# Designing a minibinder against bacterial Cas2

The target is the CRISPR-associated endoribonuclease Cas2: MRFSYLVCYDICDDKRLRKVFQTMRGYGDHLQFSIFECQLTGRDLARCRADLAAIINHKEDQVLFVNLGPAEGRGDRVITALGKPYTAVDSPCIIV

The starting design is an 87-residue minibinder: MEVRLERQRDANGNTIFVLEYRDDDGRQLNLAGEIFNVGGEASSDAALFLRMLRAVVERVIARRFGLTSEELREILRVIDEELARLQ

A model of the two together, with the target as the first chain:
Amino acid sequence: MRFSYLVCYDICDDKRLRKVFQTMRGYGDHLQFSIFECQLTGRDLARCRADLAAIINHKEDQVLFVNLGPAEGRGDRVITALGKPYTAVDSPCIIV
Amino acid sequence: MEVRLERQRDANGNTIFVLEYRDDDGRQLNLAGEIFNVGGEASSDAALFLRMLRAVVERVIARRFGLTSEELREILRVIDEELARLQ
């Protein structure tokens, strides 16, 4: 199954930044700044994380992966409460 | 309008944030983001992660999902509250 991701990064070194950018060009489309939109399987995601881990400085660089939901169903701001695993994210009090 | 931001760990020990927004009409936006977990530790920089998430919401997600100004303001407020707890 393929999911849409936003991949956002803050890389402190110019050489690593260029390498991250080049790497991300292989996974998805550049939107703006240091943000890519990718359509990734679980295997694609694992590979992407491994590739970035080999480049980044673990102490000062950050990468954010934002899961936007299944690629085939995305583009709608509504994930209905009926179809969403409302009970699956439910500890007894989702709304605090 | 209901907004929740929750910090969790997935099965692999990675820190994720789940931002859930639901309005009175049943519309919702669910976001799950993870701090890149290198070395197997929980994120040591949750505040930096939330700042990145905040920027992405404000600059990209609001436009992509058509958030109203009120919706955006409430989501950013919830993120800012969590940032305040971490500092």

The site lies mostly on the target's strands. Binder strand 3 pairs with the backbone of target F65 and N67, and the following loop reaches a largely hydrophobic pocket between the target's helix and sheet. The binder's helix lies across target L6, C8 and L64. Structures and effects on binding all come from a prediction model, so they are plausible estimates and not measurements.

1. The first variant changes E to M at position 34 and F to W at position 49 of the binder. E34, in strand 3, forms a salt bridge with target R49 and a backbone hydrogen bond with target F65; F49, in the helix, rests on target L64. The result is a predicted loss against the starting design. No reliable pose emerges, so contacts cannot explain it.

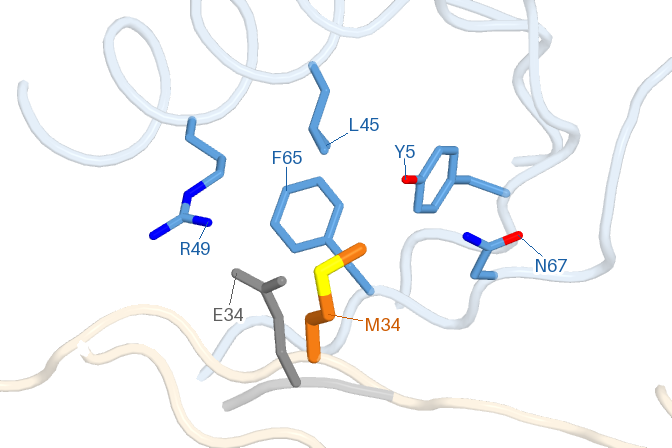
E (gray) to M (orange) at position 34, overlaid on the earlier pose, with target residues including R49 and F65 in blue. These views use one predicted model apiece and draw its polar contacts as dashes; the discussion ignores those that don't recur across predictions.

2. The replacements are N to Y at position 30 and M to W at position 52. N30, in strand 3, grazes target N67 and I79, while helix residue M52 nestles among target C8, Y9, Q62 and L64. Predicted affinity decreases. The binder cannot be placed with confidence; perhaps a rigid indole is too bulky for the space that flexible methionine fills.

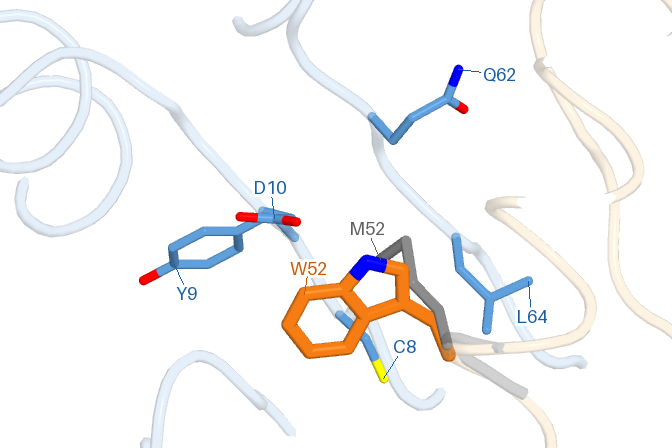
M to W at position 52, overlaid on the earlier pose beside target C8, Y9, Q62 and L64.

3. This variant combines E to S at position 2, L to T at position 48 and F to L at position 49. E2 has no lasting target contact; in the helix, L48 meets target Q62 and F49 meets target L64. Predicted affinity increases, and the variant becomes the running best. Both smaller helix residues only brush their partners, the pose shifts, and binder F36 leaves target A53. These thinner contacts do not explain the gain.

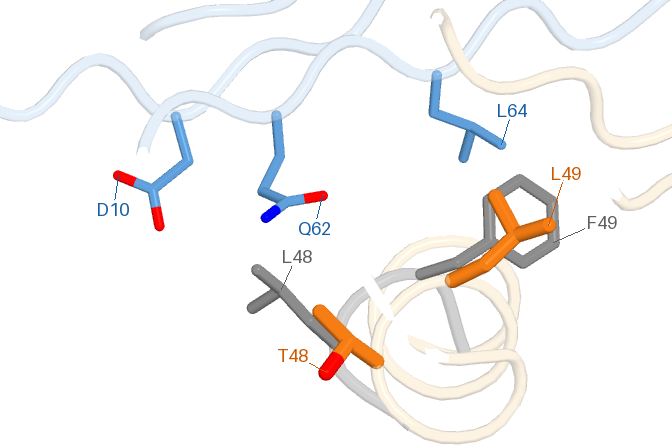
F to L at position 49 and L to T at position 48, with target D10, Q62 and L64.

4. The changes are R to A at position 27, Q to R at position 28 and G to M at position 66. In strand 3, R27 leans on target I79 and Q28 skims target T80; loop residue G66 skims target G83. A large predicted loss follows. Removing the support for target I79 or the glycine's flexibility could matter, but there is no dependable pose to judge from.

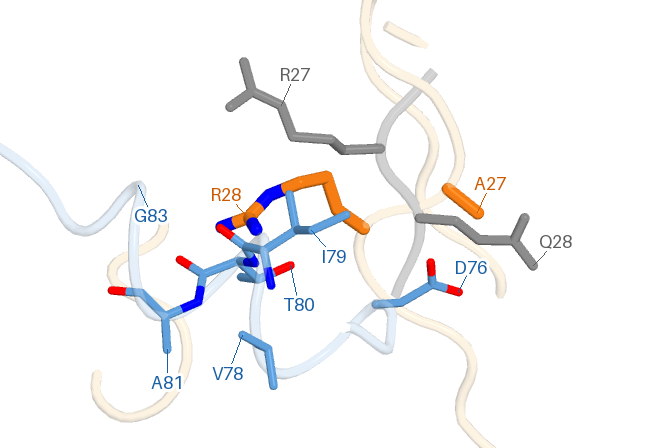
R to A at position 27 and Q to R at position 28, overlaid on the earlier pose near target I79 and T80.

5. This variant has L to V at position 29, F to I at position 36 and E to N at position 41. L29 has no steady partner, F36 sits in the pocket against target R49, V63 and F65, and E41 grazes target H58 and K59. The modelled interaction gets weaker. I36 retains only target R49, and neither V29 nor N41 holds a contact. A side chain that branches next to the backbone may fit this pocket poorly.

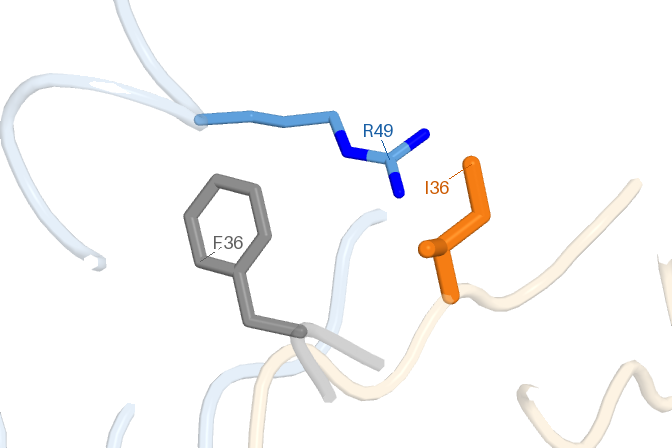
F to I at position 36 beside target R49, with the earlier binder overlaid on the new pose.

6. The replacements are Q to E at position 28, G to A at position 33 and F to L at position 36. Q28 and G33, in strand 3, lightly touch target T80 and F65 respectively; F36 contacts target R49, V63 and F65. A large predicted gain makes this the running best. L36 adds target L52, A53 and I56 and a backbone hydrogen bond with target V63, while binder L31 gains target L68. E28 and A33 make only glancing contacts. Leucine plausibly seats the loop better, though its share is not isolated.

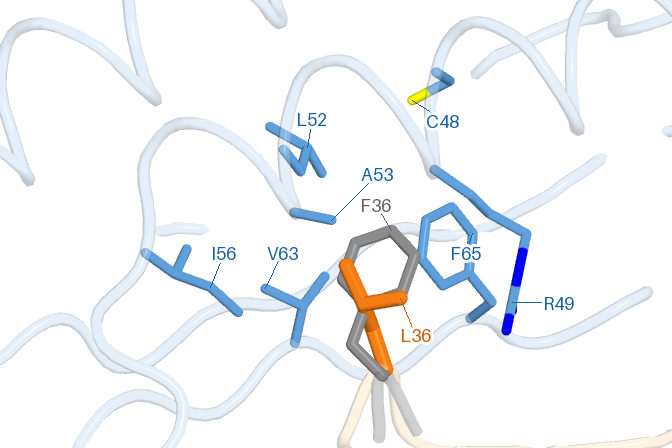
F to L at position 36, among target R49, L52, A53, I56, V63 and F65.

7. Two helix residues change, T to R at position 48 and R to K at position 59. T48 lies against target Q62, and R59 has a backbone hydrogen bond to target Q32. The variant is far inferior by the score. R48 still meets target Q62, but K59 only grazes target Q32. The lost bond is an uncertain explanation, since the pose also moves and position 48 takes on bulk and charge.

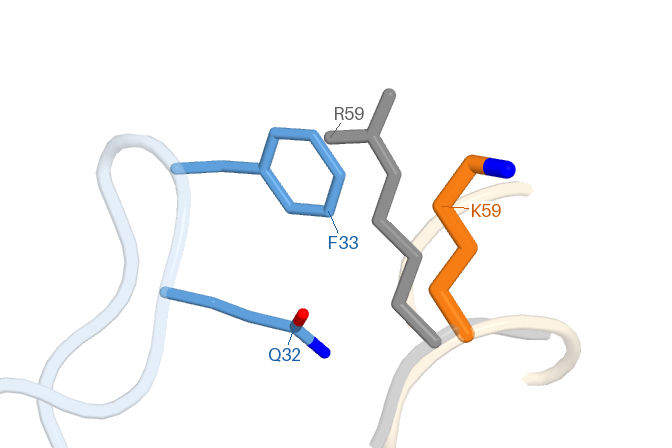
R to K at position 59, with target Q32 and F33.

8. This variant carries S to E at position 2, I to M at position 35 and R to E at position 59. S2 has no steady contact, binder I35 in strand 3 rests on target L64, and R59 bonds to target Q32. Predicted affinity is about unchanged, so the running best stays. M35 spans target Q62, V63 and L64, and binder E59 and R63 both hydrogen-bond to target Q32. The effects may be small or may cancel.

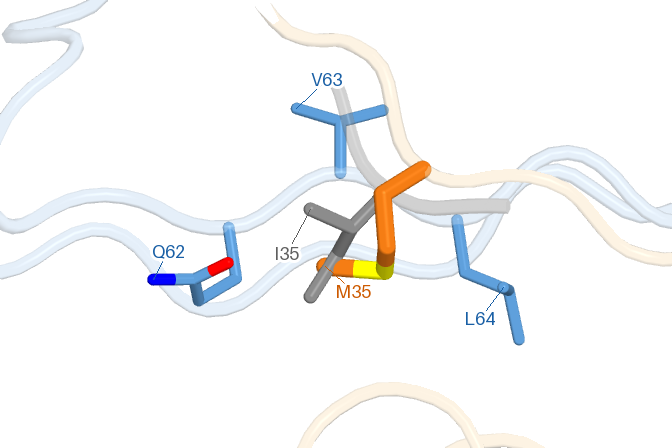
I to M at position 35, with target Q62, V63 and L64.

9. The changes are A to I at position 33, T to D at position 48 and V to M at position 56. A33 skims target L64, F65 and V66, T48 meets target Q62, and helix residue V56 covers target L6 and C8. The combination is expected to reduce affinity sharply. I33 and M56 both press on target V66, D48 has no stable partner, and binder M52 loses target Y9. The two larger side chains may crowd the interface and displace the helix.

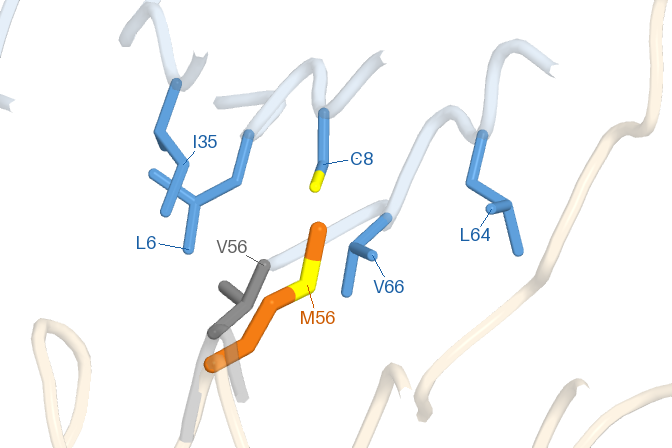
V to M at position 56, with target L6, C8 and V66.

10. The replacements are L to F at position 36 and R to Q at position 59. L36 fills the pocket and pairs with the backbone of target V63; R59 bonds to target Q32. The modelled interaction gets much weaker. Q59 also bonds to target Q32, but F36 keeps only target R49 and F65 and loses the backbone pairing. As in variant 6, the pocket appears to prefer leucine to an aromatic ring, although position 59 may contribute.

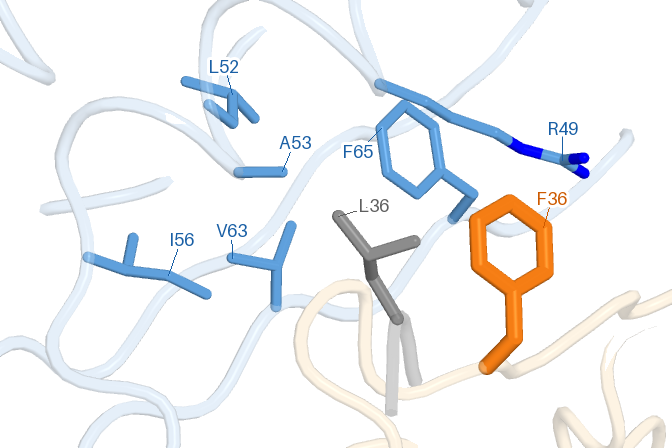
L to F at position 36, with target R49, L52, I56, V63 and F65.

11. This variant combines I to P at position 35, A to L at position 46 and A to G at position 55. Binder I35 contacts target L64, and neither helix alanine has a steady partner. The score is about level, and nothing is carried forward. P35 keeps target L64 and adds a backbone hydrogen bond to target R49; binder N37 bonds to the backbone of target D61. Such gains may offset the loss of binder E34's salt bridge and R59's hydrogen bond.

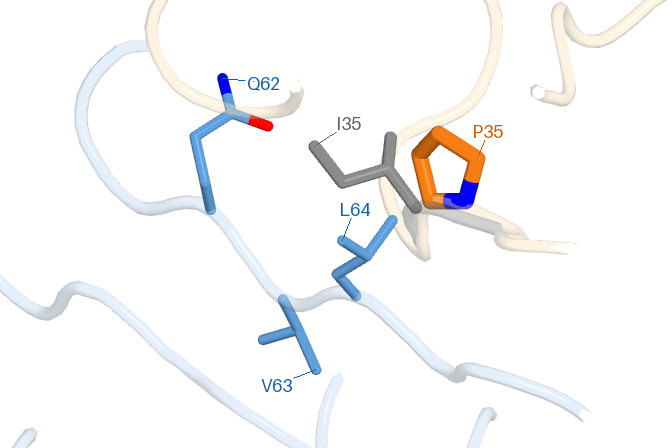
I to P at position 35, with target Q62, V63 and L64.

12. The changes are L to Y at position 31, E to V at position 34 and V to W at position 60. Binder L31 covers target V66 and L68, E34 engages target R49 and F65, and helix residue V60 sits against target L6, L31 and I35. Predicted affinity decreases steeply. No trustworthy pose results. Two large aromatic rings may overfill surfaces that suit smaller aliphatic groups.

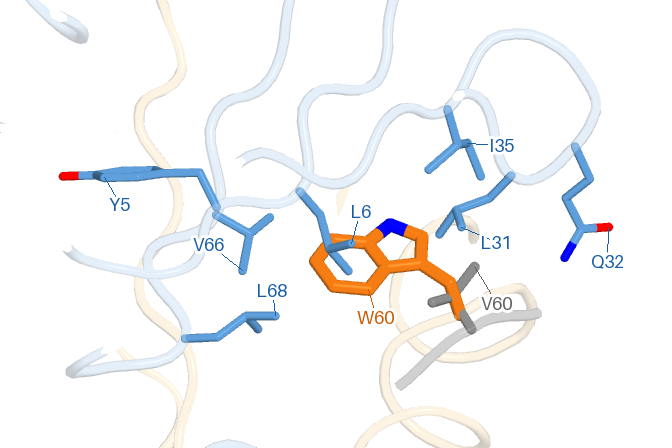
V to W at position 60, overlaid on the earlier pose near target L6, L31 and I35.

13. This variant has E to L at position 28, L to Q at position 36 and N to S at position 37. E28 brushes target R77 through T80, L36 occupies the pocket, and N37 grazes target H58 and Q62. The predicted loss is large. Q36 keeps the backbone bond but packs against only target V63 and F65, S37 loses contact, and L28 remains peripheral. A polar amide is probably a poor match for target L52 and I56.

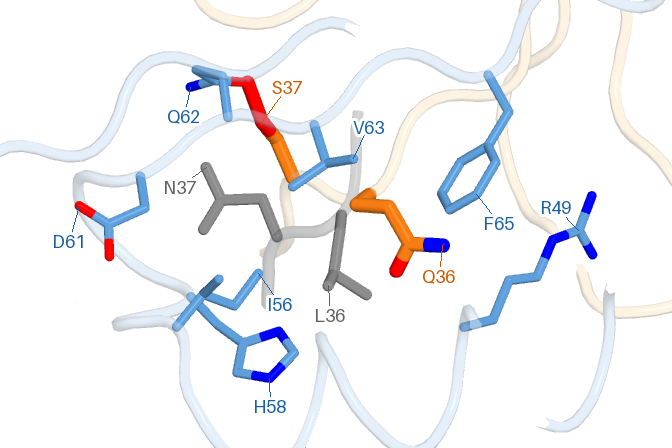
L to Q at position 36 and N to S at position 37, with target I56, H58, V63 and F65.

14. The replacements are N to L at position 14, E to Q at position 28 and F to E at position 65. N14 has no lasting contact, E28 skims target R77 through T80, and binder F65, in the helix, rests on target L68. This set is expected to reduce affinity greatly. E65 forms a salt bridge with target R74, L14 grazes target R49, and Q28 disengages. The new charge pair may not repay the lost hydrophobic packing.

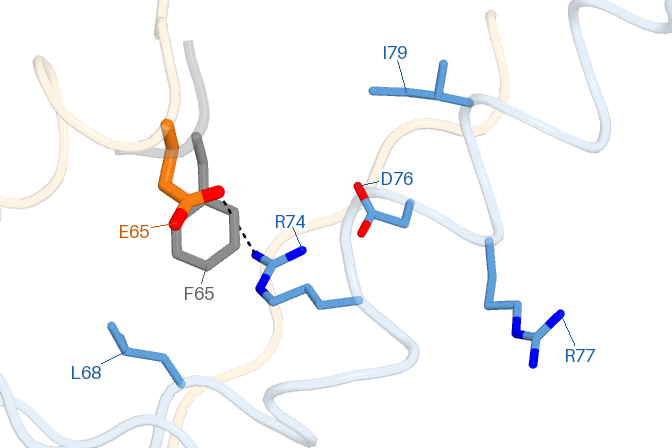
F to E at position 65, with target L68, R74 and R77.

15. The changes are T to P at position 15 and I to M at position 35. T15, in strand 2, has no steady partner, while binder I35 touches target L64. The variant is superior by the score and becomes the running best. P15 stays out of contact, and M35 stretches across target Q62, V63 and L64. Methionine's reach may help, but the same contacts bring no net gain in variant 8, so the accompanying replacements may matter too.

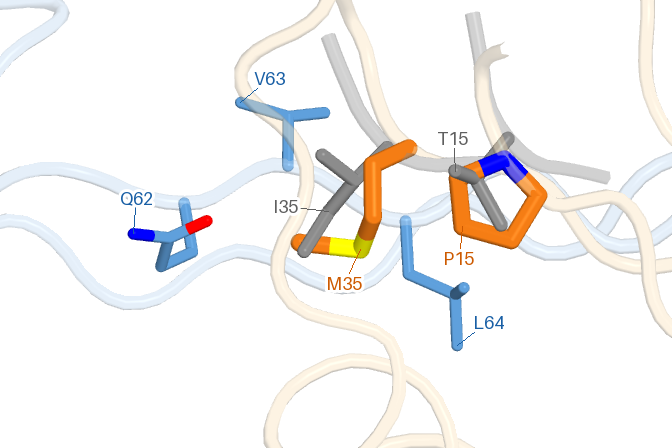
I to M at position 35 and T to P at position 15, with target Q62, V63 and L64.

16. This variant carries Q to R at position 8, M to V at position 35 and R to A at position 59. Q8 brushes target G83 and K84, M35 spans target Q62 through L64, and R59 engages target Q32 and F33. The modelled interaction gets far weaker. R8 has no stable contact, and V35 and A59 hardly reach the target. Shortening both side chains likely leaves too little packing.

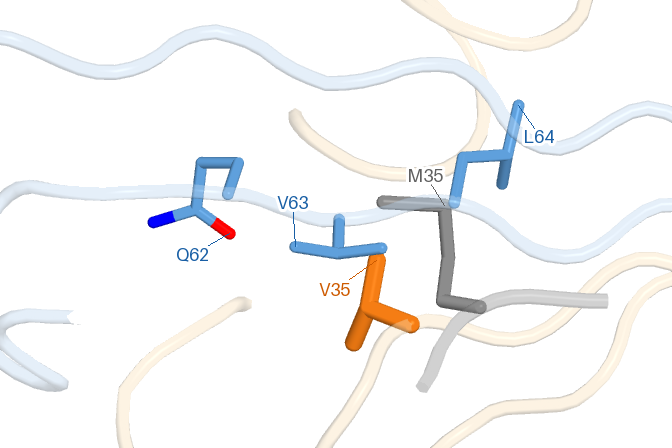
M to V at position 35, with target Q62, V63 and L64.

17. The replacements are E to M at position 34 and T to R at position 48. E34 pairs with the backbone of target F65, and T48 meets target Q62. Predicted affinity decreases greatly. Both contacts survive, M34 adds packing against target F65, and R48 gains a salt bridge with target D10 and a bond to the backbone of target E60. These contacts do not explain the loss, though each replacement also appears in an earlier inferior variant.

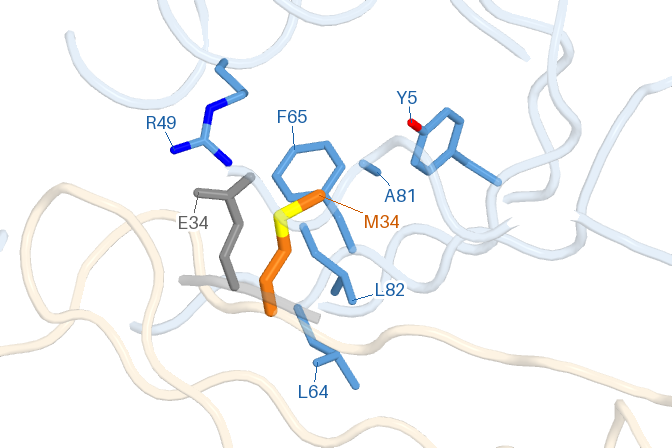
E to M at position 34, with target Y5, R49 and F65.

The best design overall is variant 15, which also inherits the replacements of variants 3 and 6. Its interface is confidently modelled, and its predicted affinity is far above that of the start.

Its sequence is: MSVRLERQRDANGNPIFVLEYRDDDGRELNLAAEMLNVGGEASSDAATLLRMLRAVVERVIARRFGLTSEELREILRVIDEELARLQ

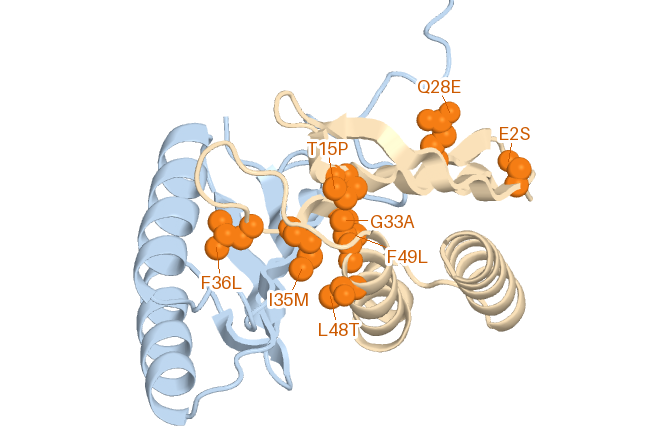
The final complex, with the target pale blue, the binder pale orange and side chains that differ from the start as orange spheres.

For this target, the predictions favor a binder strand whose positions 32 and 34 pair with the backbone of target N67 and F65, followed by leucine at 36 in the pocket of target R49, L52, I56, V63 and F65. Along that strand, the best design has leucine at 31 over target V66 and L68, small alanine at 33, glutamate at 34 and flexible methionine at 35.

On the helix, they favor hydrophobic M52, V56, V60, I61 and F65 covering the target sheet around L6, C8, L64 and L68. Polar binder residues line the rim: compact T48 by target Q62, R59 by target Q32 and F33, and R64 opposite target E37.

The predictions argue against isoleucine, phenylalanine or glutamine at binder position 36, methionine or valine at 34, extra bulk at 52, 56 or 60, and charge at 48 or 65. Every variant changes several residues, so each of these preferences remains an inference.